The starting design was a helical minibinder of 89 residues, modelled with its first two helices lying against the target, a DUF1367 family protein from a viral metagenome.

Target sequence: MTHVLLIKTPGAWANGDPETVDFHSKIKLGESIHADFKRMRNAAFHRKLFSLLTIGFEYWEPPDLTTKWGKPEKNFKRFRKDVTILAGYYHNVFRLDGTFRIEADSISFGNMEQCVFDKLYQDVLTVLLKKIPMMSKIGADEIDKLTDKFLEFA

Starting design: GLSPEERLKELKRLFKIYYSKLDKAAEAFEKKGDEDAQDMLNHIMGLAGQEPEKFVEFFGSVDLDALKNMSYEELEALTKEFQAFIKSN

Co-folded model of the target and the binder:
Amino acid sequence: MTHVLLIKTPGAWANGDPETVDFHSKIKLGESIHADFKRMRNAAFHRKLFSLLTIGFEYWEPPDLTTKWGKPEKNFKRFRKDVTILAGYYHNVFRLDGTFRIEADSISFGNMEQCVFDKLYQDVLTVLLKKIPMMSKIGADEIDKLTDKFLEFA
Amino acid sequence: GLSPEERLKELKRLFKIYYSKLDKAAEAFEKKGDEDAQDMLNHIMGLAGQEPEKFVEFFGSVDLDALKNMSYEELEALTKEFQAFIKSN
Repeated sequence: MTHVLLIKTPGAWANGDPETVDFHSKIKLGESIHADFKRMRNAAFHRKLFSLLTIGFEYWEPPDLTTKWGKPEKNFKRFRKDVTILAGYYHNVFRLDGTFRIEADSISFGNMEQCVFDKLYQDVLTVLLKKIPMMSKIGADEIDKLTDKFLEFA
Repeated sequence: GLSPEERLKELKRLFKIYYSKLDKAAEAFEKKGDEDAQDMLNHIMGLAGQEPEKFVEFFGSVDLDALKNMSYEELEALTKEFQAFIKSN
């Protein structure tokens, strides 16, 4: 499989690097090719956001509650979704009976610009600081240092 | 034995390899639309950032290429085992 880099322009895809220019020059005018397109995934944004969520999850102490079916356990996927909803990243979904539920948005890092990521990160951090007392005690600056430290292993 | 500098270099090398395989598995689940499996792997990767030495030690014996084919229940069990390993060491 040939890997090429394309840049979207009005009405066309432009060659994004010298290897792509070379590939393009080998395709005859009028020749048809099949291509599979894949967005570039921003791994640094992904690492930083989920490091933050994991810190929050570990410091989160749910209430001491025992039900008829036992004590509930904390669950990371539910925590991530709850925090995402509280940060304002959600949509409504109808049920068959006409009621609705709130669902957390899926987060795509493929097209995310730095300023969009910075806002998402700060919105999540704000929720965690409000909801988790130990994170408020540590403070935003120290939490940012912890999440940035993780990026050094990349 | 190895110097502290040599140990750190080896830790970073293995961390990058193992983390990359988890990230690829998470991407495979994302493509399938399996957000729950994706979140389990994302949680493991978040824990790896906090405990990089324990991450490398624990996942050194795991078939990382098989992660993308694991069920949600298997991923959940793996996550719980890793969390227990972190706490006991």

All structures and binding outcomes here are predictions, with no experimental measurements behind them.

On binder helix 1, Leu11, Lys12 and Phe15 rested against target Phe153, while Asp23 and Glu30 paired with target Arg41. Helix 2 presented Glu35, Asp36 and Asp39 to a basic patch formed by target Lys77, Arg80 and Lys81, then ran past target Phe50 and Thr54.

## Glutamate 35 to methionine

Binder Glu35 formed a salt bridge with target Arg80. For the methionine variant, predicted affinity declined. The complex could not be modelled reliably, though losing the charge pair was a plausible cause.

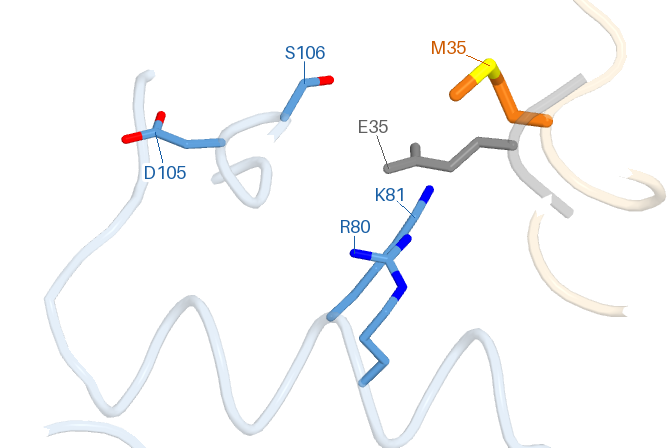
Glutamate 35 (gray) to methionine (orange), with target Arg80, Lys81, Asp105 and Ser106 in blue. These views use one predicted model apiece and draw its polar contacts as dashes; the text goes by what most predictions agree on, which may be fewer bonds.

## Lysine 31 to alanine

Lys31, on binder helix 1, had no consistent target contact. When alanine was introduced, predicted binding held steady, and the starting design remained the incumbent, the best so far. Alanine also lacked a partner, while elsewhere one salt bridge formed and another was lost.

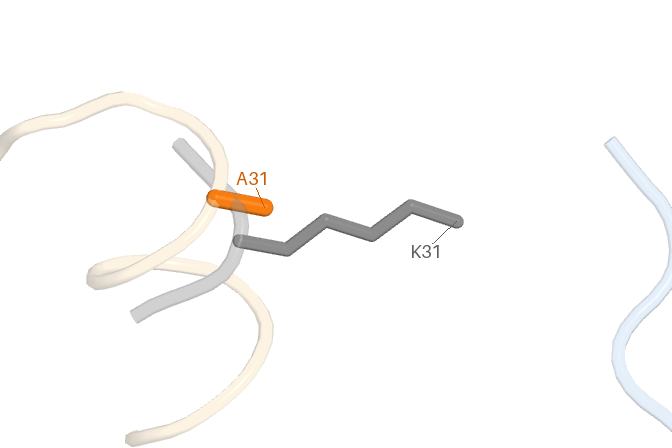
Lysine 31 to alanine, with no target residue close enough to draw.

## Aspartate 23 to asparagine

Binder Asp23 paired with target Arg41. As a result of the asparagine substitution, computed affinity decreased. No dependable binding mode emerged. Asparagine has nearly the same shape as aspartate, suggesting that charge mattered.

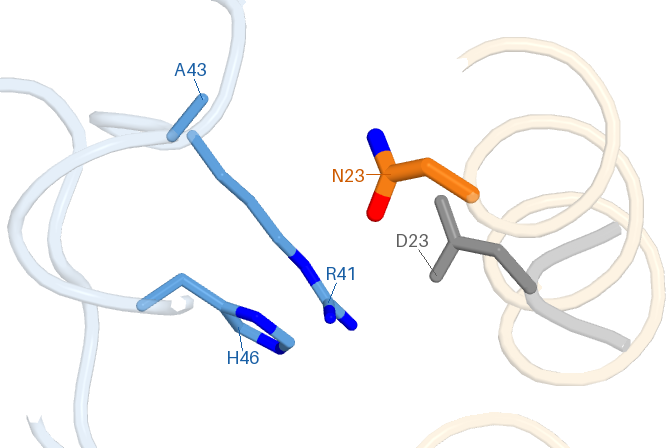
Aspartate 23 to asparagine, near target Arg41, Ala43 and His46.

## Tyrosine 72 to isoleucine

Tyr72, on binder helix 5, lay against target Lys77. Isoleucine was expected to leave binding about as tight, and was not adopted. The smaller residue made no lasting contact, implying that the ring's packing contributed little.

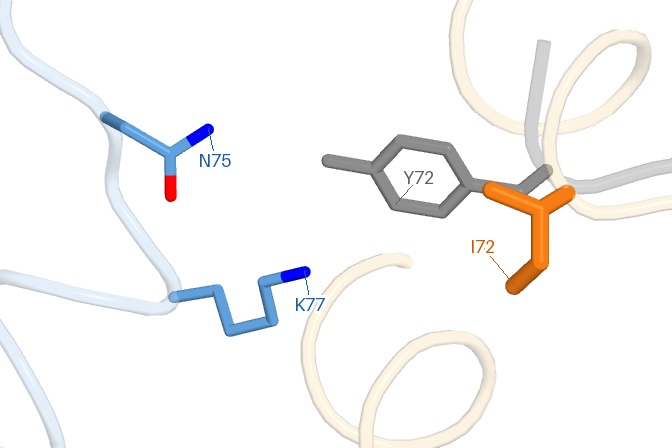
Tyrosine 72 to isoleucine, near target Asn75 and Lys77.

## Glutamate 35 to aspartate

This substitution shortened the binder acid facing target Arg80. The variant was predicted to bind about as tightly as the incumbent, so glutamate stayed. Aspartate kept the salt bridge and hydrogen-bonded to target Ser106, suggesting that charge mattered more than length.

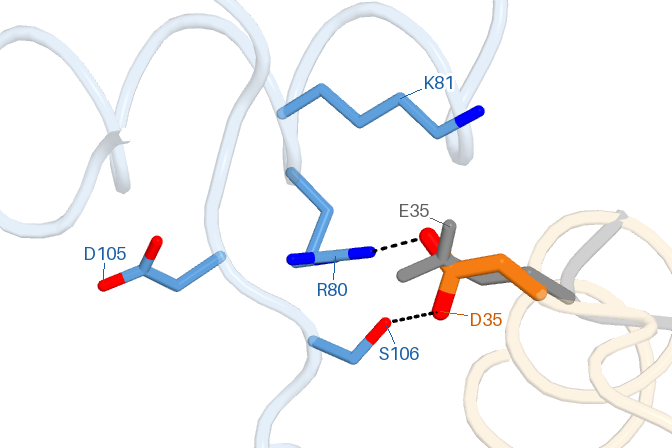
Glutamate 35 to aspartate, near target Arg80 and Ser106.

## Aspartate 23 to glutamine

A longer, neutral amide replaced binder Asp23, a partner of target Arg41. For this variant, modelled affinity declined. Its placement was uncertain, but both amides had now fallen short, consistent with a need for negative charge.

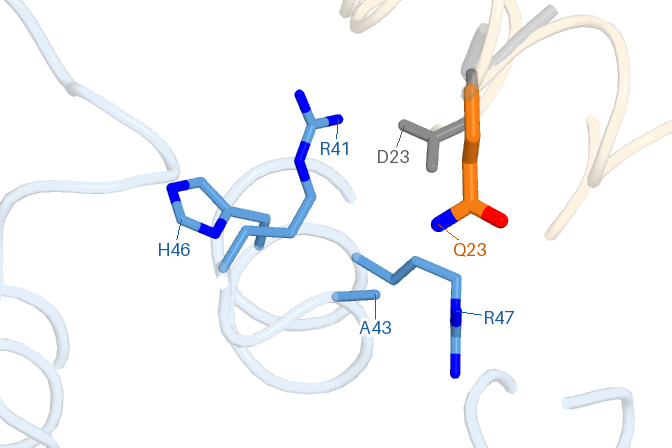
Aspartate 23 to glutamine, near target Arg41 and Arg47.

## Tyrosine 19 to threonine

Tyr19, on binder helix 1, contacted target Arg47 and Phe150. When threonine was introduced, predicted binding improved, and this design became the incumbent.

Threonine only grazed target Arg47, but binder Asp23 gained a salt bridge to that arginine. Binder Met45 also met it, and binder His43 reached target Thr54, although binder Glu27 and Glu30 lost contacts with target Arg41. Removing the bulky ring may have let neighbouring residues engage more closely.

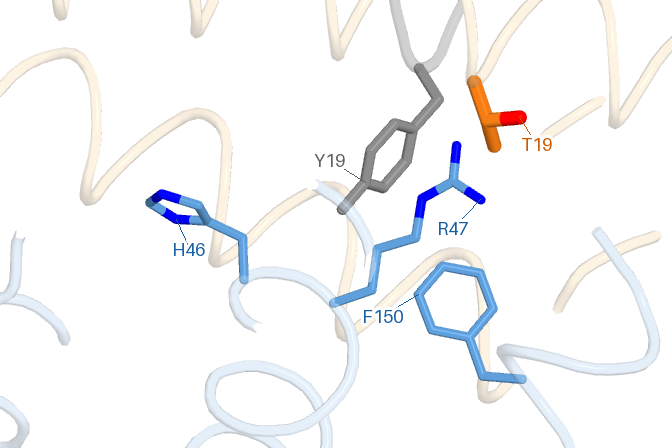
Tyrosine 19 to threonine, near target His46, Arg47 and Phe150.

## Lysine 12 to arginine

Binder Lys12 leaned on target Phe153. After the arginine substitution, computed affinity held, and lysine was retained. Arginine preserved the packing and added a hydrogen bond to the backbone of target Glu152, which apparently brought little net benefit.

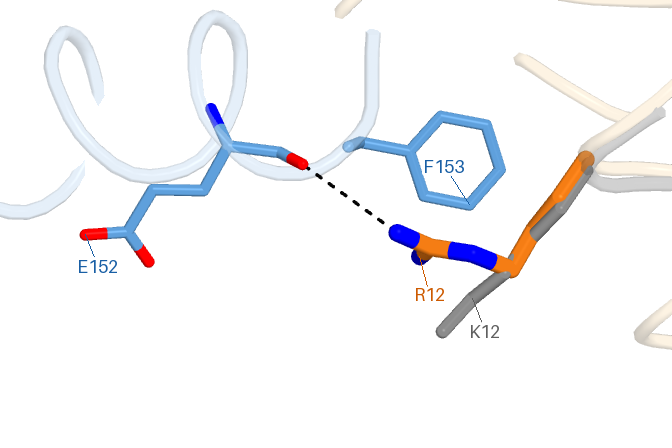
Lysine 12 to arginine, near target Glu152 and Phe153.

## Glutamine 50 to aspartate

Gln50, on binder helix 2, brushed target Thr54, Ile55 and Glu58. Aspartate was expected to leave the design binding less tightly. No reliable arrangement was found, so repulsion from target Glu58 remained only a possible explanation.

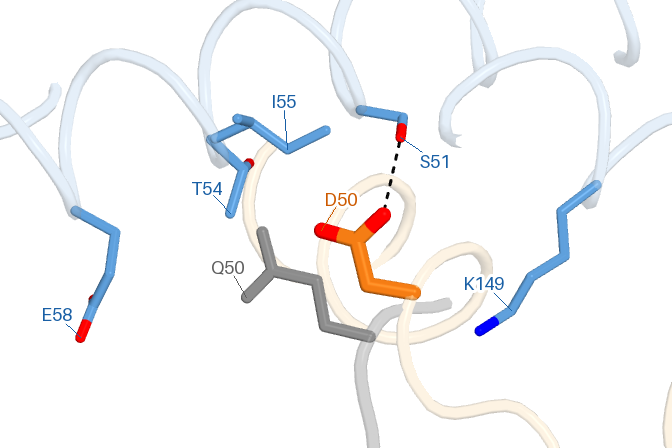
Glutamine 50 to aspartate, near target Thr54, Ile55 and Glu58.

## Glycine 46 to alanine

Gly46, on binder helix 2, made only marginal contact with target Phe50, Ser51 and Thr54. The alanine variant was predicted to bind far more tightly than the incumbent and replaced it, carrying Thr19 forward.

Alanine settled against target Thr54, to which binder His43 now hydrogen-bonded. Binder Asp39 reached target Phe50, and binder Glu35 bonded to the backbone of target Ile107, while some packing elsewhere was lost. The added methyl group probably filled a small gap, and may also have steadied the helix, since alanine favors helical structure more than glycine does.

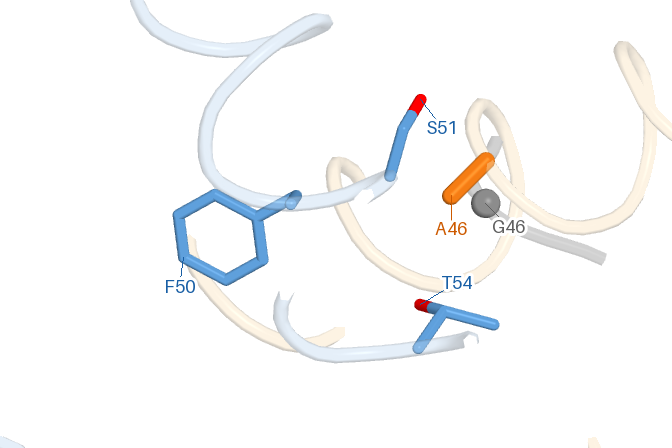
Glycine 46 to alanine, near target Phe50, Ser51 and Thr54.

## Phenylalanine 15 to isoleucine

Binder Phe15 covered target Phe153 and Ala154. For the isoleucine variant, predicted affinity held steady, and phenylalanine stayed. Isoleucine still touched target Phe153, but binder Leu11 and Lys12 no longer packed there, suggesting that this patch tolerated a looser fit.

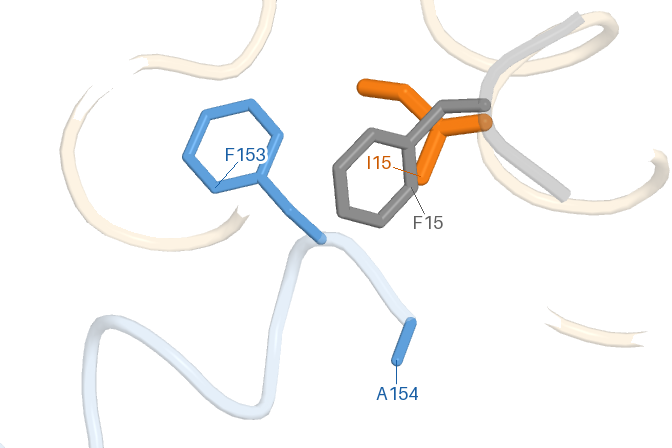
Phenylalanine 15 to isoleucine, near target Phe153 and Ala154.

## Aspartate 36 to histidine

Binder Asp36 formed salt bridges with target Lys77 and Lys81. When histidine was introduced into the incumbent, predicted binding declined sharply. The binder could not be placed with confidence. A larger, mostly neutral ring was presumably a poor partner for the lysines.

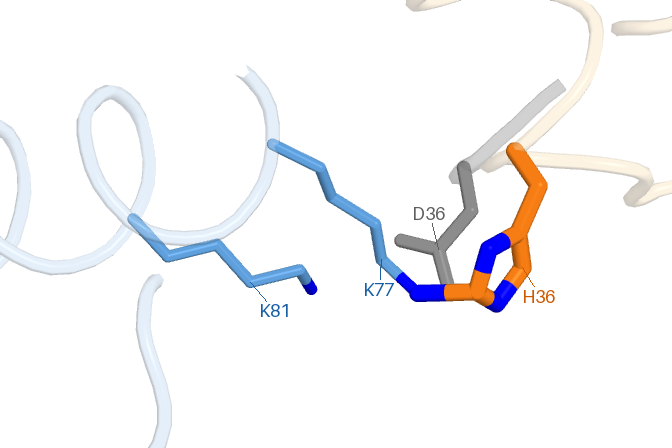
Aspartate 36 to histidine, near target Lys77 and Lys81.

## Glutamate 35 to leucine

By now binder Glu35 paired with target Arg80 and hydrogen-bonded to a target loop, through Ser106 and the backbones of Ile107 and Ser108. As a result of the leucine substitution, computed affinity decreased greatly. Leucine kept only the packing against target Ser106. New contacts from binder Asn42 to target Arg41 and His46 evidently did not make up for the lost polar network.

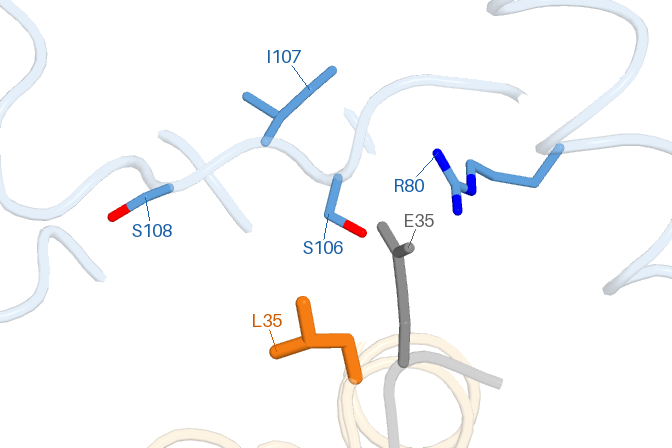
Glutamate 35 to leucine, near target Arg80, Ser106, Ile107 and Ser108.

## Glutamine 50 to tyrosine

In the incumbent, Gln50 hydrogen-bonded to target Glu58 and touched target Phe150. Tyrosine was expected to leave binding weaker. It instead lay against target Ser51 and Ile55 and bonded to the former's backbone. Together with the aspartate result, this suggested that a flexible, neutral hydrogen-bond donor suited the site beside target Glu58.

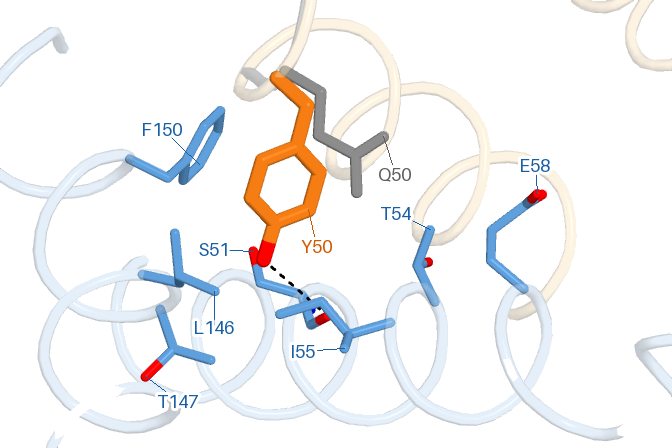
Glutamine 50 to tyrosine, near target Ser51, Ile55, Glu58 and Phe150.

## Asparagine 42 to phenylalanine

Asn42, on binder helix 2, rested against target Phe50. The phenylalanine variant was predicted to bind more tightly and became the incumbent. Its ring kept that contact and extended to target Ala43, His46 and Arg47, probably burying more surface on this partly aromatic helix face than the small amide could.

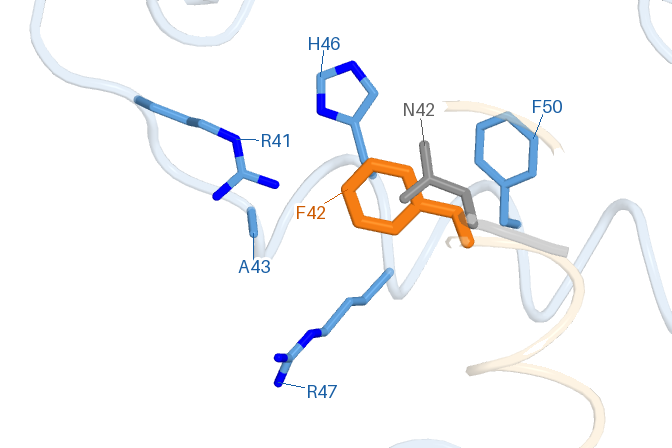
Asparagine 42 to phenylalanine, near target Ala43, His46, Arg47 and Phe50.

## Glutamate 35 to asparagine

Binder Glu35 still linked target Arg80 with the Ser106 to Ser108 loop. For the asparagine variant, modelled affinity declined. Asparagine merely skimmed the two serines, and binder helix 1 lost contacts with target Arg41 and Gly110. Polarity without charge appeared insufficient.

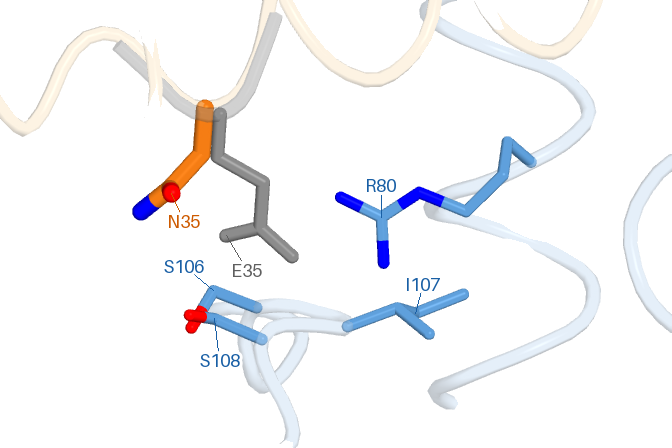
Glutamate 35 to asparagine, near target Arg80, Ser106, Ile107 and Ser108.

## Lysine 31 to glutamine

In the incumbent, Lys31 made a glancing contact with target His3. When glutamine was introduced, predicted binding held steady, and lysine was kept. Glutamine found no stable partner, consistent with a peripheral position.

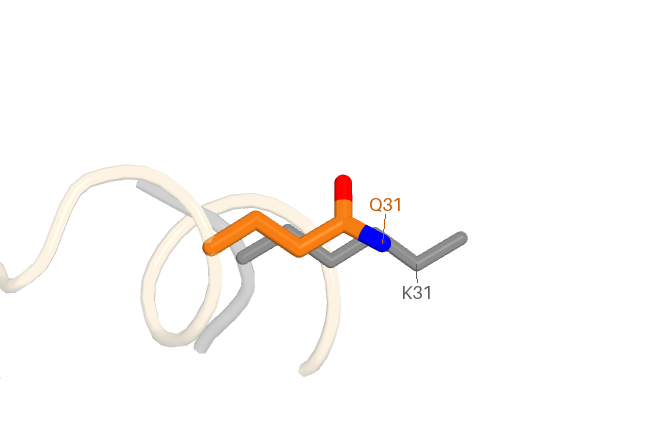
Lysine 31 to glutamine, with no target residue close enough to draw.

## Final design and target preferences

The best design combined tyrosine 19 to threonine, glycine 46 to alanine and asparagine 42 to phenylalanine. Its interface was modelled with confidence, and it was predicted to bind far more tightly than the starting design.

Final design: GLSPEERLKELKRLFKIYTSKLDKAAEAFEKKGDEDAQDMLFHIMALAGQEPEKFVEFFGSVDLDALKNMSYEELEALTKEFQAFIKSN

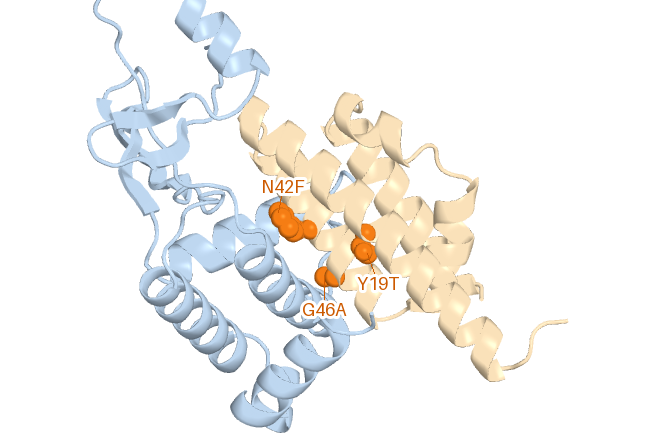
The final complex, with the target pale blue, the binder pale orange and the substituted side chains as orange spheres.

The predictions favored a binder that met the target's basic residues with acids: Asp23 against target Arg41 and Arg47, Asp36 against target Lys77 and Lys81, and glutamate or aspartate at position 35 against target Arg80 and the nearby loop. They also favored a close fit to the target helix bearing Arg47, Phe50 and Thr54, with phenylalanine at binder position 42, alanine rather than glycine at 46, and compact threonine rather than tyrosine at 19. Glutamine suited binder position 50, while positions 12, 15, 31 and 72 tolerated the substitutions tried. The changes to avoid, by these predictions, were removing the negative charge at binder position 23, 35 or 36, and placing aspartate or tyrosine at 50.